A phenylalanine on a strand lies at the heart of this binding site, with an isoleucine and a methionine nearby and polar and charged loop residues around them. The target is a bacterial cysteine-rich CPCC domain-containing protein, and the binder is a helical minibinder of 69 residues.

Target sequence: MVEFQRAQANGRFYCDCCGYNTLNEKPNGTYQICTTCFWEDDPIQKDDPNYKGGANQVSLNQAKKNFAEFGACERDMIKNVQKVHKSDIRNPKYKIE

Starting binder sequence: QSPRAMRDRFGLALQQLSDEELEREFREFIAYVREKGGRLSPEEVAYQPVIVHEVILRARKRAREAAAQ

The predicted pose of the binder on its target:
Amino acid sequence: MVEFQRAQANGRFYCDCCGYNTLNEKPNGTYQICTTCFWEDDPIQKDDPNYKGGANQVSLNQAKKNFAEFGACERDMIKNVQKVHKSDIRNPKYKIE
Amino acid sequence: QSPRAMRDRFGLALQQLSDEELEREFREFIAYVREKGGRLSPEEVAYQPVIVHEVILRARKRAREAAAQ
Repeated sequence: MVEFQRAQANGRFYCDCCGYNTLNEKPNGTYQICTTCFWEDDPIQKDDPNYKGGANQVSLNQAKKNFAEFGACERDMIKNVQKVHKSDIRNPKYKIE
Repeated sequence: QSPRAMRDRFGLALQQLSDEELEREFREFIAYVREKGGRLSPEEVAYQPVIVHEVILRARKRAREAAAQ
């Protein structure tokens, strides 16, 4: 089974931060922005999940913890992020390190 | 085609919206994307990062202004 086929659900791709299938293209450093948690797909922060100061003000690992705590990748985004939609599918391999 | 018509469909038109108008546009776009189930046209795919980026810029601006008070 090809990795590409397992990286999506219902024609959409999983966000690295929240794990929900909110992205329209495979997130391989594309600068797409998740409409649920507002994580931006920065290639440096994707390659190094502890790197701060890319397109996002927090690292990917910190953003995952932030999303679990208050529903957004960064505190500045709390008022603007969206509630997870009931039709959204979460990556079955999603985990917070 | 007029320059204004092109601006209305992309970033420049978004910058002219009030915060309330931008929030409405964003919510409508999210609902539209969810109804399409990932079957967006190339133009619609290109629009997503533009509108979300504007929402982020305004959220960060509000946070800076609040911290300055």

Every structure and binding outcome here comes from computation rather than experiment. Each variant is compared with its parent, the best design so far, and all mutations are in the binder.

At the start, binder helix 3 lays V52, V55, I56 and A59 across the target's hydrophobic patch of I33, F38 and M77. Helix 2 runs alongside, contributing F26, I30 and R34.

## Variant 1: R60T

Scoring of R60T against the target places its predicted binding far below the parent's. In the parent, R60 on helix 3 rests against target Q57 and M77 and forms a salt bridge with E74. The variant yields no reliable model of the complex. Threonine is short and uncharged, so it probably can supply neither interaction.

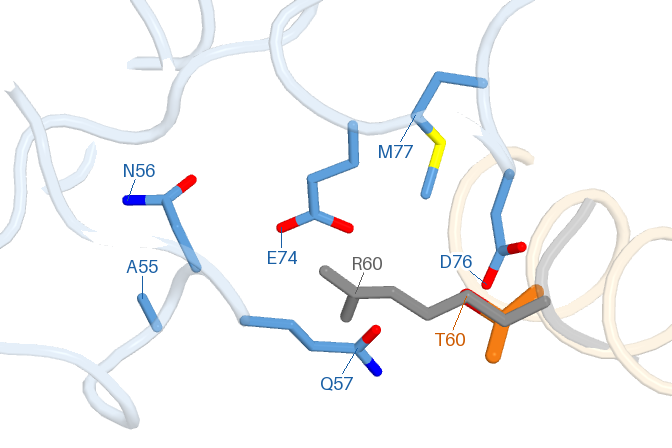
R60T overlaid on the parent's pose, with the old side chain gray, the new one orange and target residues, including Q57, E74 and M77, blue. The close-ups each come from a single predicted structure, whose polar contacts are dashed; some don't hold up in repeat predictions, and the text doesn't count them.

## Variant 2: I30Q and I56N

With I30Q and I56N together, predicted binding is diminished. Binder I30 on helix 2 contacts target T35 and Q82, while I56 on helix 3 sits on I33, F38 and M77. The double mutant cannot be placed with confidence. Burying a polar amide in the hydrophobic patch is a plausible cost, but the two mutations are not tested separately.

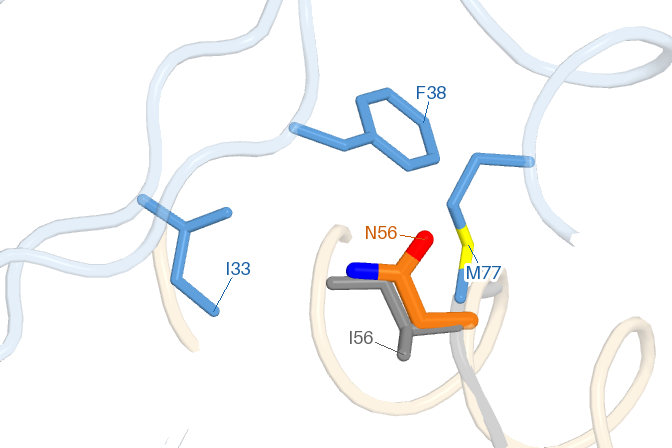
I56N overlaid on the parent's pose, beside target I33, F38 and M77.

## Variant 3: Q48I

For binding to the target, Q48I is predicted to be highly detrimental. Binder Q48 on helix 3 leans on target T35, and with isoleucine there the binding geometry becomes uncertain. So modest a contact does not readily explain so large a loss, though a branched, nonpolar residue may suit this polar edge poorly.

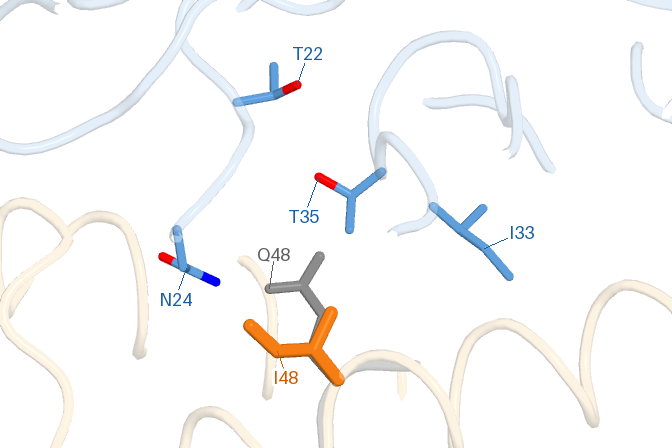
Q48I overlaid on the parent's pose, near target T22, N24, I33 and T35.

## Variant 4: R60E

Computed binding places R60E far below the parent. A negative charge replaces the arginine that pairs with target E74, and no dependable complex emerges. Repulsion from E74 and nearby D76 may add to the loss of the salt bridge, although neutral threonine shows that removing arginine is already costly.

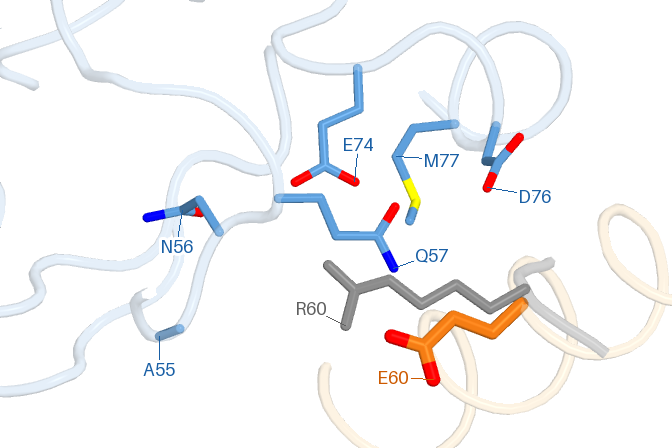
R60E superimposed on the parent's pose, with target Q57, E74, D76 and M77.

## Variant 5: Q48M

In mutant Q48M, modelled binding is diminished. The binder's placement is too uncertain to tell whether methionine keeps the contact with target T35. Methionine is unbranched and flexible like glutamine, which may be why it costs less than isoleucine, but it lacks the polar amide.

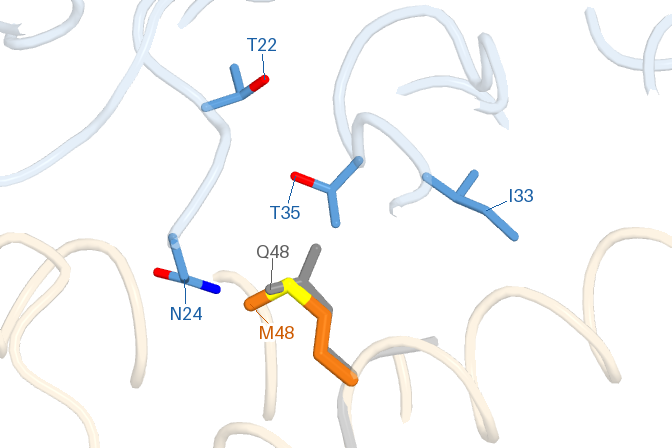
Q48M superimposed on the parent's pose, near target N24, I33 and T35.

## Variant 6: Q48L

Q48L is expected to be strongly detrimental to binding. Again the parent's contact with target T35 gives way to an unresolved arrangement. Isoleucine, methionine and leucine all fall short, the branched ones most, which suggests that binder position 48 prefers a slender side chain with a polar tip.

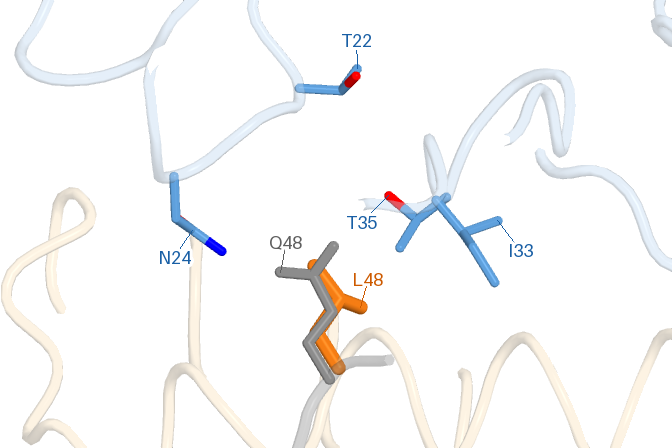
Q48L overlaid on the parent's pose, beside target N24, I33 and T35.

## Variant 7: I56V

Scoring of I56V places it far above the parent in predicted binding. Valine touches the same target residues as isoleucine: I33, F38 and M77. Elsewhere, binder R60 gains a salt bridge with target D76, while binder Q48 and V52 lose their contacts with T35 and F38, respectively.

Valine is one carbon smaller and still hydrophobic, so it may let helix 3 settle more favorably against the patch and the acidic loop. I56V is carried forward.

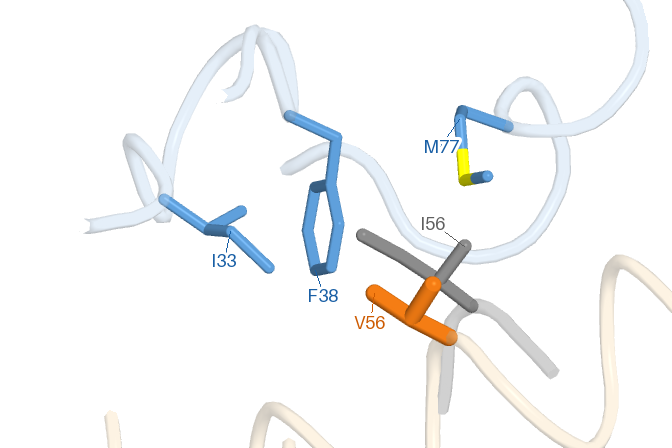
I56V with target I33, F38 and M77.

## Variant 8: R60Y

With R60Y, predicted binding is greatly diminished. In the new parent, R60 pairs with target E74 and D76, lies against Q57 and M77, and hydrogen-bonds to the backbone of A55. The tyrosine variant has no trustworthy bound model. Its ring offers bulk without positive charge, so size alone appears insufficient here.

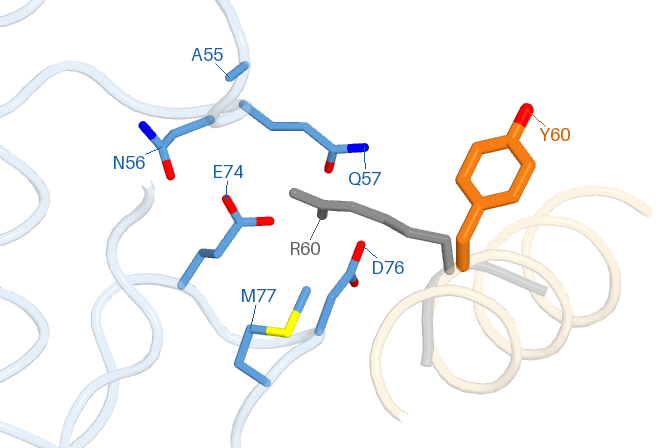
R60Y overlaid on the parent's pose, among target A55, Q57, E74, D76 and M77.

## Variant 9: F26T

For target binding, F26T is computed to be detrimental. Binder F26 reaches from helix 2 to target F38 and Q82, whereas threonine makes no lasting contact. Binder V52 regains target F38. Binder R34 trades its hydrogen bond to the target K83 backbone for a salt bridge with D88, but also approaches the positive charge of R12. The lost aromatic packing probably outweighs the gains.

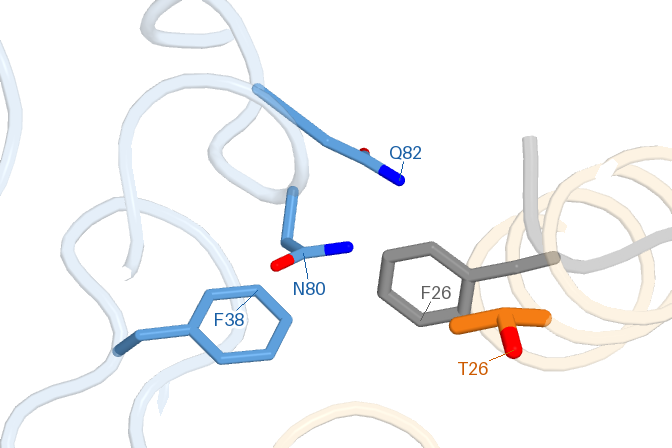
F26T with target F38, N80 and Q82.

## Variant 10: R60E

Made this time in the parent carrying V56, R60E scores far below that parent in predicted binding. Glutamate cannot reproduce arginine's salt bridges with target E74 and D76, and the complex is again poorly defined. The change at position 56 does not seem to relax the preference for arginine.

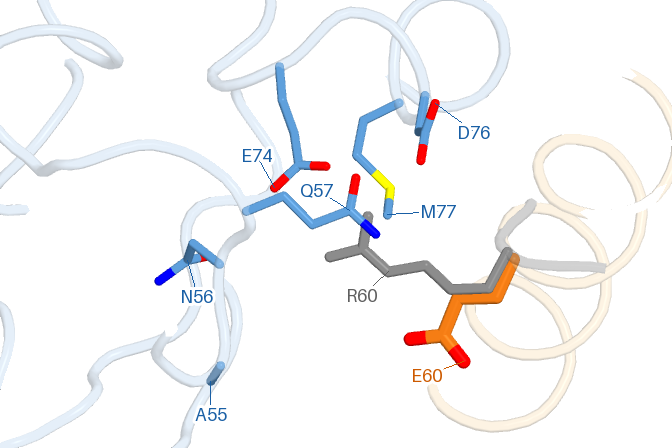
R60E laid onto the parent's pose, near target A55, Q57, E74, D76 and M77.

## Variant 11: P49Q

In mutant P49Q, predicted binding is enhanced. The proline, in binder helix 3, has no persistent contact with the target, and glutamine only grazes target Y31 and Q32. Nearby, binder V45 now meets target N24, and binder Q48 recovers T35.

The benefit may therefore be indirect. Proline restricts the backbone and lacks an amide hydrogen, so replacing it could help this part of the helix seat itself. P49Q joins I56V in the parent.

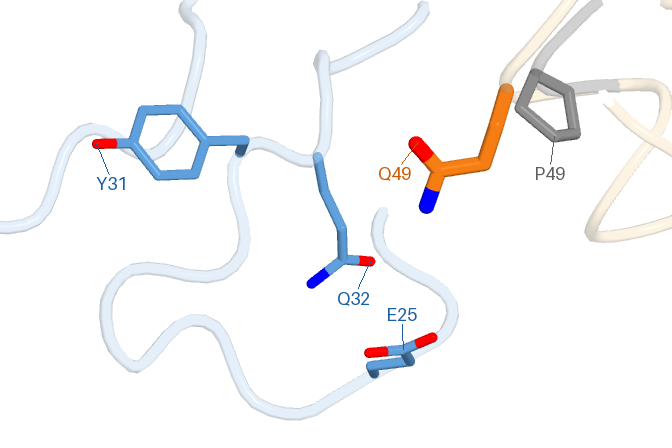
P49Q with target E25, Y31 and Q32.

## Variant 12: R34W

For binding to the target, R34W is predicted to be roughly neutral. On helix 2, arginine hydrogen-bonds to the backbone of target K83 and touches H85. Tryptophan lies along K83, V84 and H85 and makes a backbone hydrogen bond to H85.

Binder Q49 gains contact with target Q32, and binder Q49 and H53 hydrogen-bond to the target backbone at I33 and Y31, respectively. However, binder F26 loses target T35 and Q82, and binder I30 loses T35. Gains and losses appear to cancel, and the parent is retained.

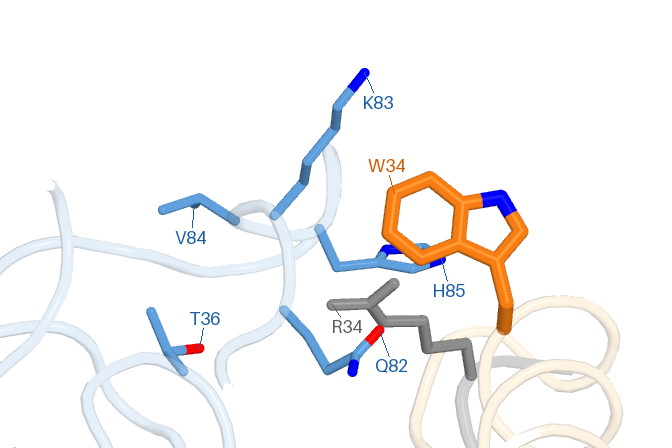
R34W with target Q82, K83, V84 and H85.

## Variant 13: V52K

Scoring of V52K puts its modelled binding far below the parent's. Binder V52, on helix 3, nestles against target I33 and F38, and the lysine variant finds no convincing placement. A long, charged side chain probably crowds this patch and gives up its surrounding water without finding an acidic partner.

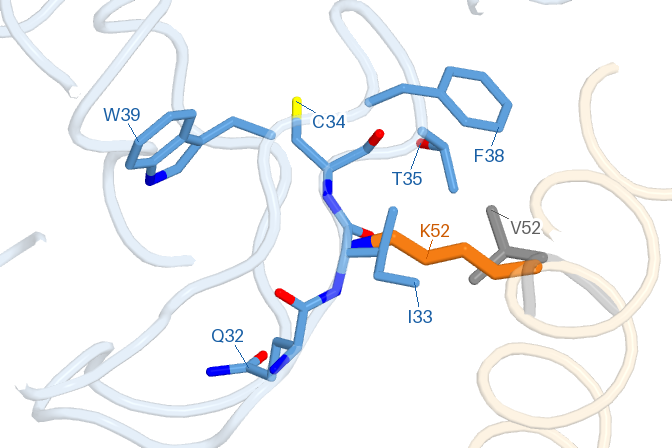
V52K overlaid on the parent's pose, with target I33, T35, F38 and W39.

## Variant 14: G38N

With G38N, predicted binding is essentially preserved. This binder loop position makes a backbone hydrogen bond to target R12 with either residue, and asparagine adds some packing against R12. A bond made through the backbone need not depend on the side chain, which may explain the tolerance. The parent keeps glycine.

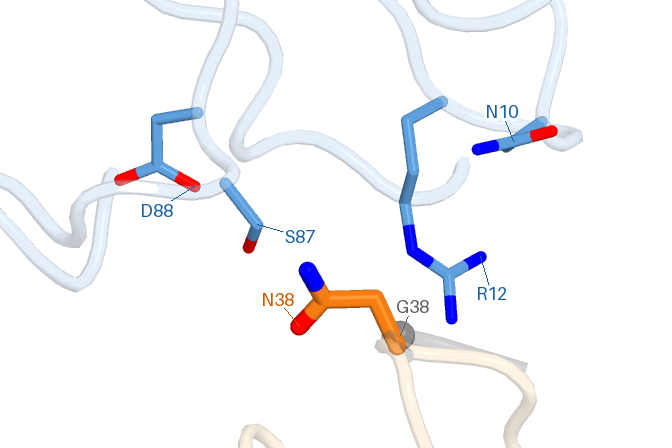
G38N with target N10, R12, S87 and D88.

## Variant 15: Q49E

Q49E is computed to be about neutral for binding. Glutamine's faint contact with target Y31 and Q32 disappears. Elsewhere, binder R34 pairs with target D88, binder R39 meets G11, and binder Q48 hydrogen-bonds to N24, without a net advantage. That glutamate does about as well supports the inference that the earlier gain comes from removing proline. Q49 stays.

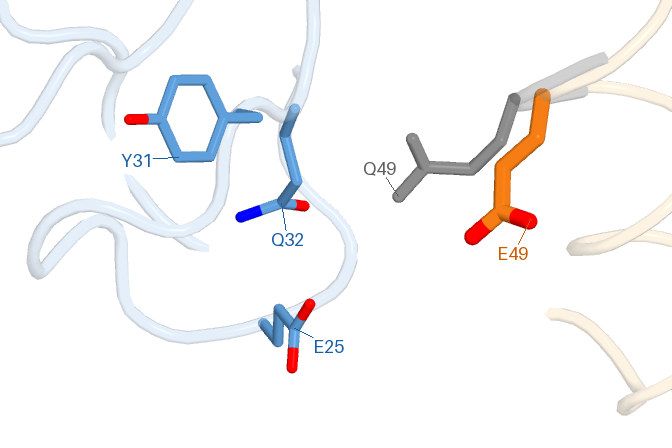
Q49E with target E25, Y31 and Q32.

## Variant 16: I30N and V45A

Scoring of I30N with V45A places the pair above the parent in predicted binding. On helix 2, N30 only brushes target T35 and Q82, where isoleucine rests against both. On helix 3, A45 keeps valine's contact with target N24.

Helix 2 gains a hydrogen bond from E23 to target N80, packing of R27 against Q82, and a salt bridge from R34 to D88. Binder R34 loses its bond to the K83 backbone, and binder V55 and V56 lose target F38 and I33, respectively. A small shift of the helices may favor the new contacts, but neither mutation can be credited alone. Both are carried forward.

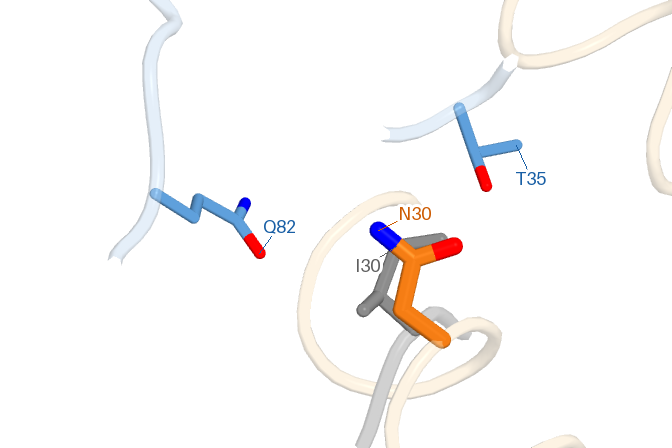
I30N with target T35 and Q82.

## The resulting design

The best design combines I30N, V45A, P49Q and I56V. It is predicted to bind far better than the starting design, and its interface is modelled with confidence.

Final binder sequence: QSPRAMRDRFGLALQQLSDEELEREFREFNAYVREKGGRLSPEEAAYQQVIVHEVVLRARKRAREAAAQ

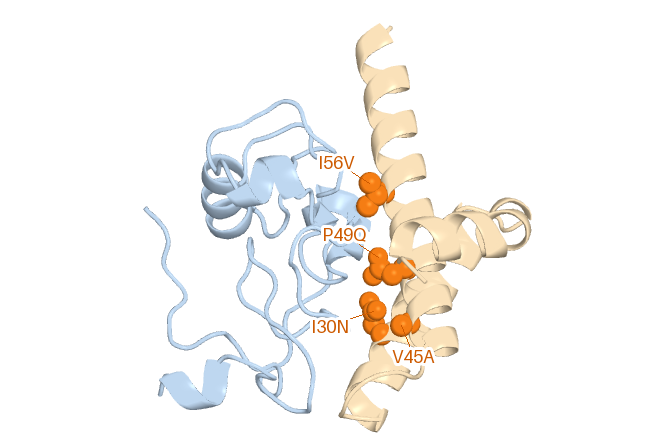
The whole final complex, with the target pale blue, the binder pale orange and side chains that differ from the start as orange spheres.

The predictions favor a compact hydrophobic face on binder helix 3, with V52, V56 and A59 covering target I33, F38 and M77, supported by aromatic F26 from helix 2. Valine suits position 56 better than isoleucine. On either side of this face, they favor arginine at binder position 60, facing acidic target E74 and D76, and glutamine at 48, beside target T35.

The rim is more permissive: binder position 49 accepts glutamine or glutamate, 34 arginine or tryptophan, and 38 glycine or asparagine. N30 and A45 are favored as a pair. In the binder, the predictions argue against proline at 49, lysine at 52, threonine at 26, nonpolar replacements at 48, Q30 combined with N56, and giving up the long, positively charged side chain at 60.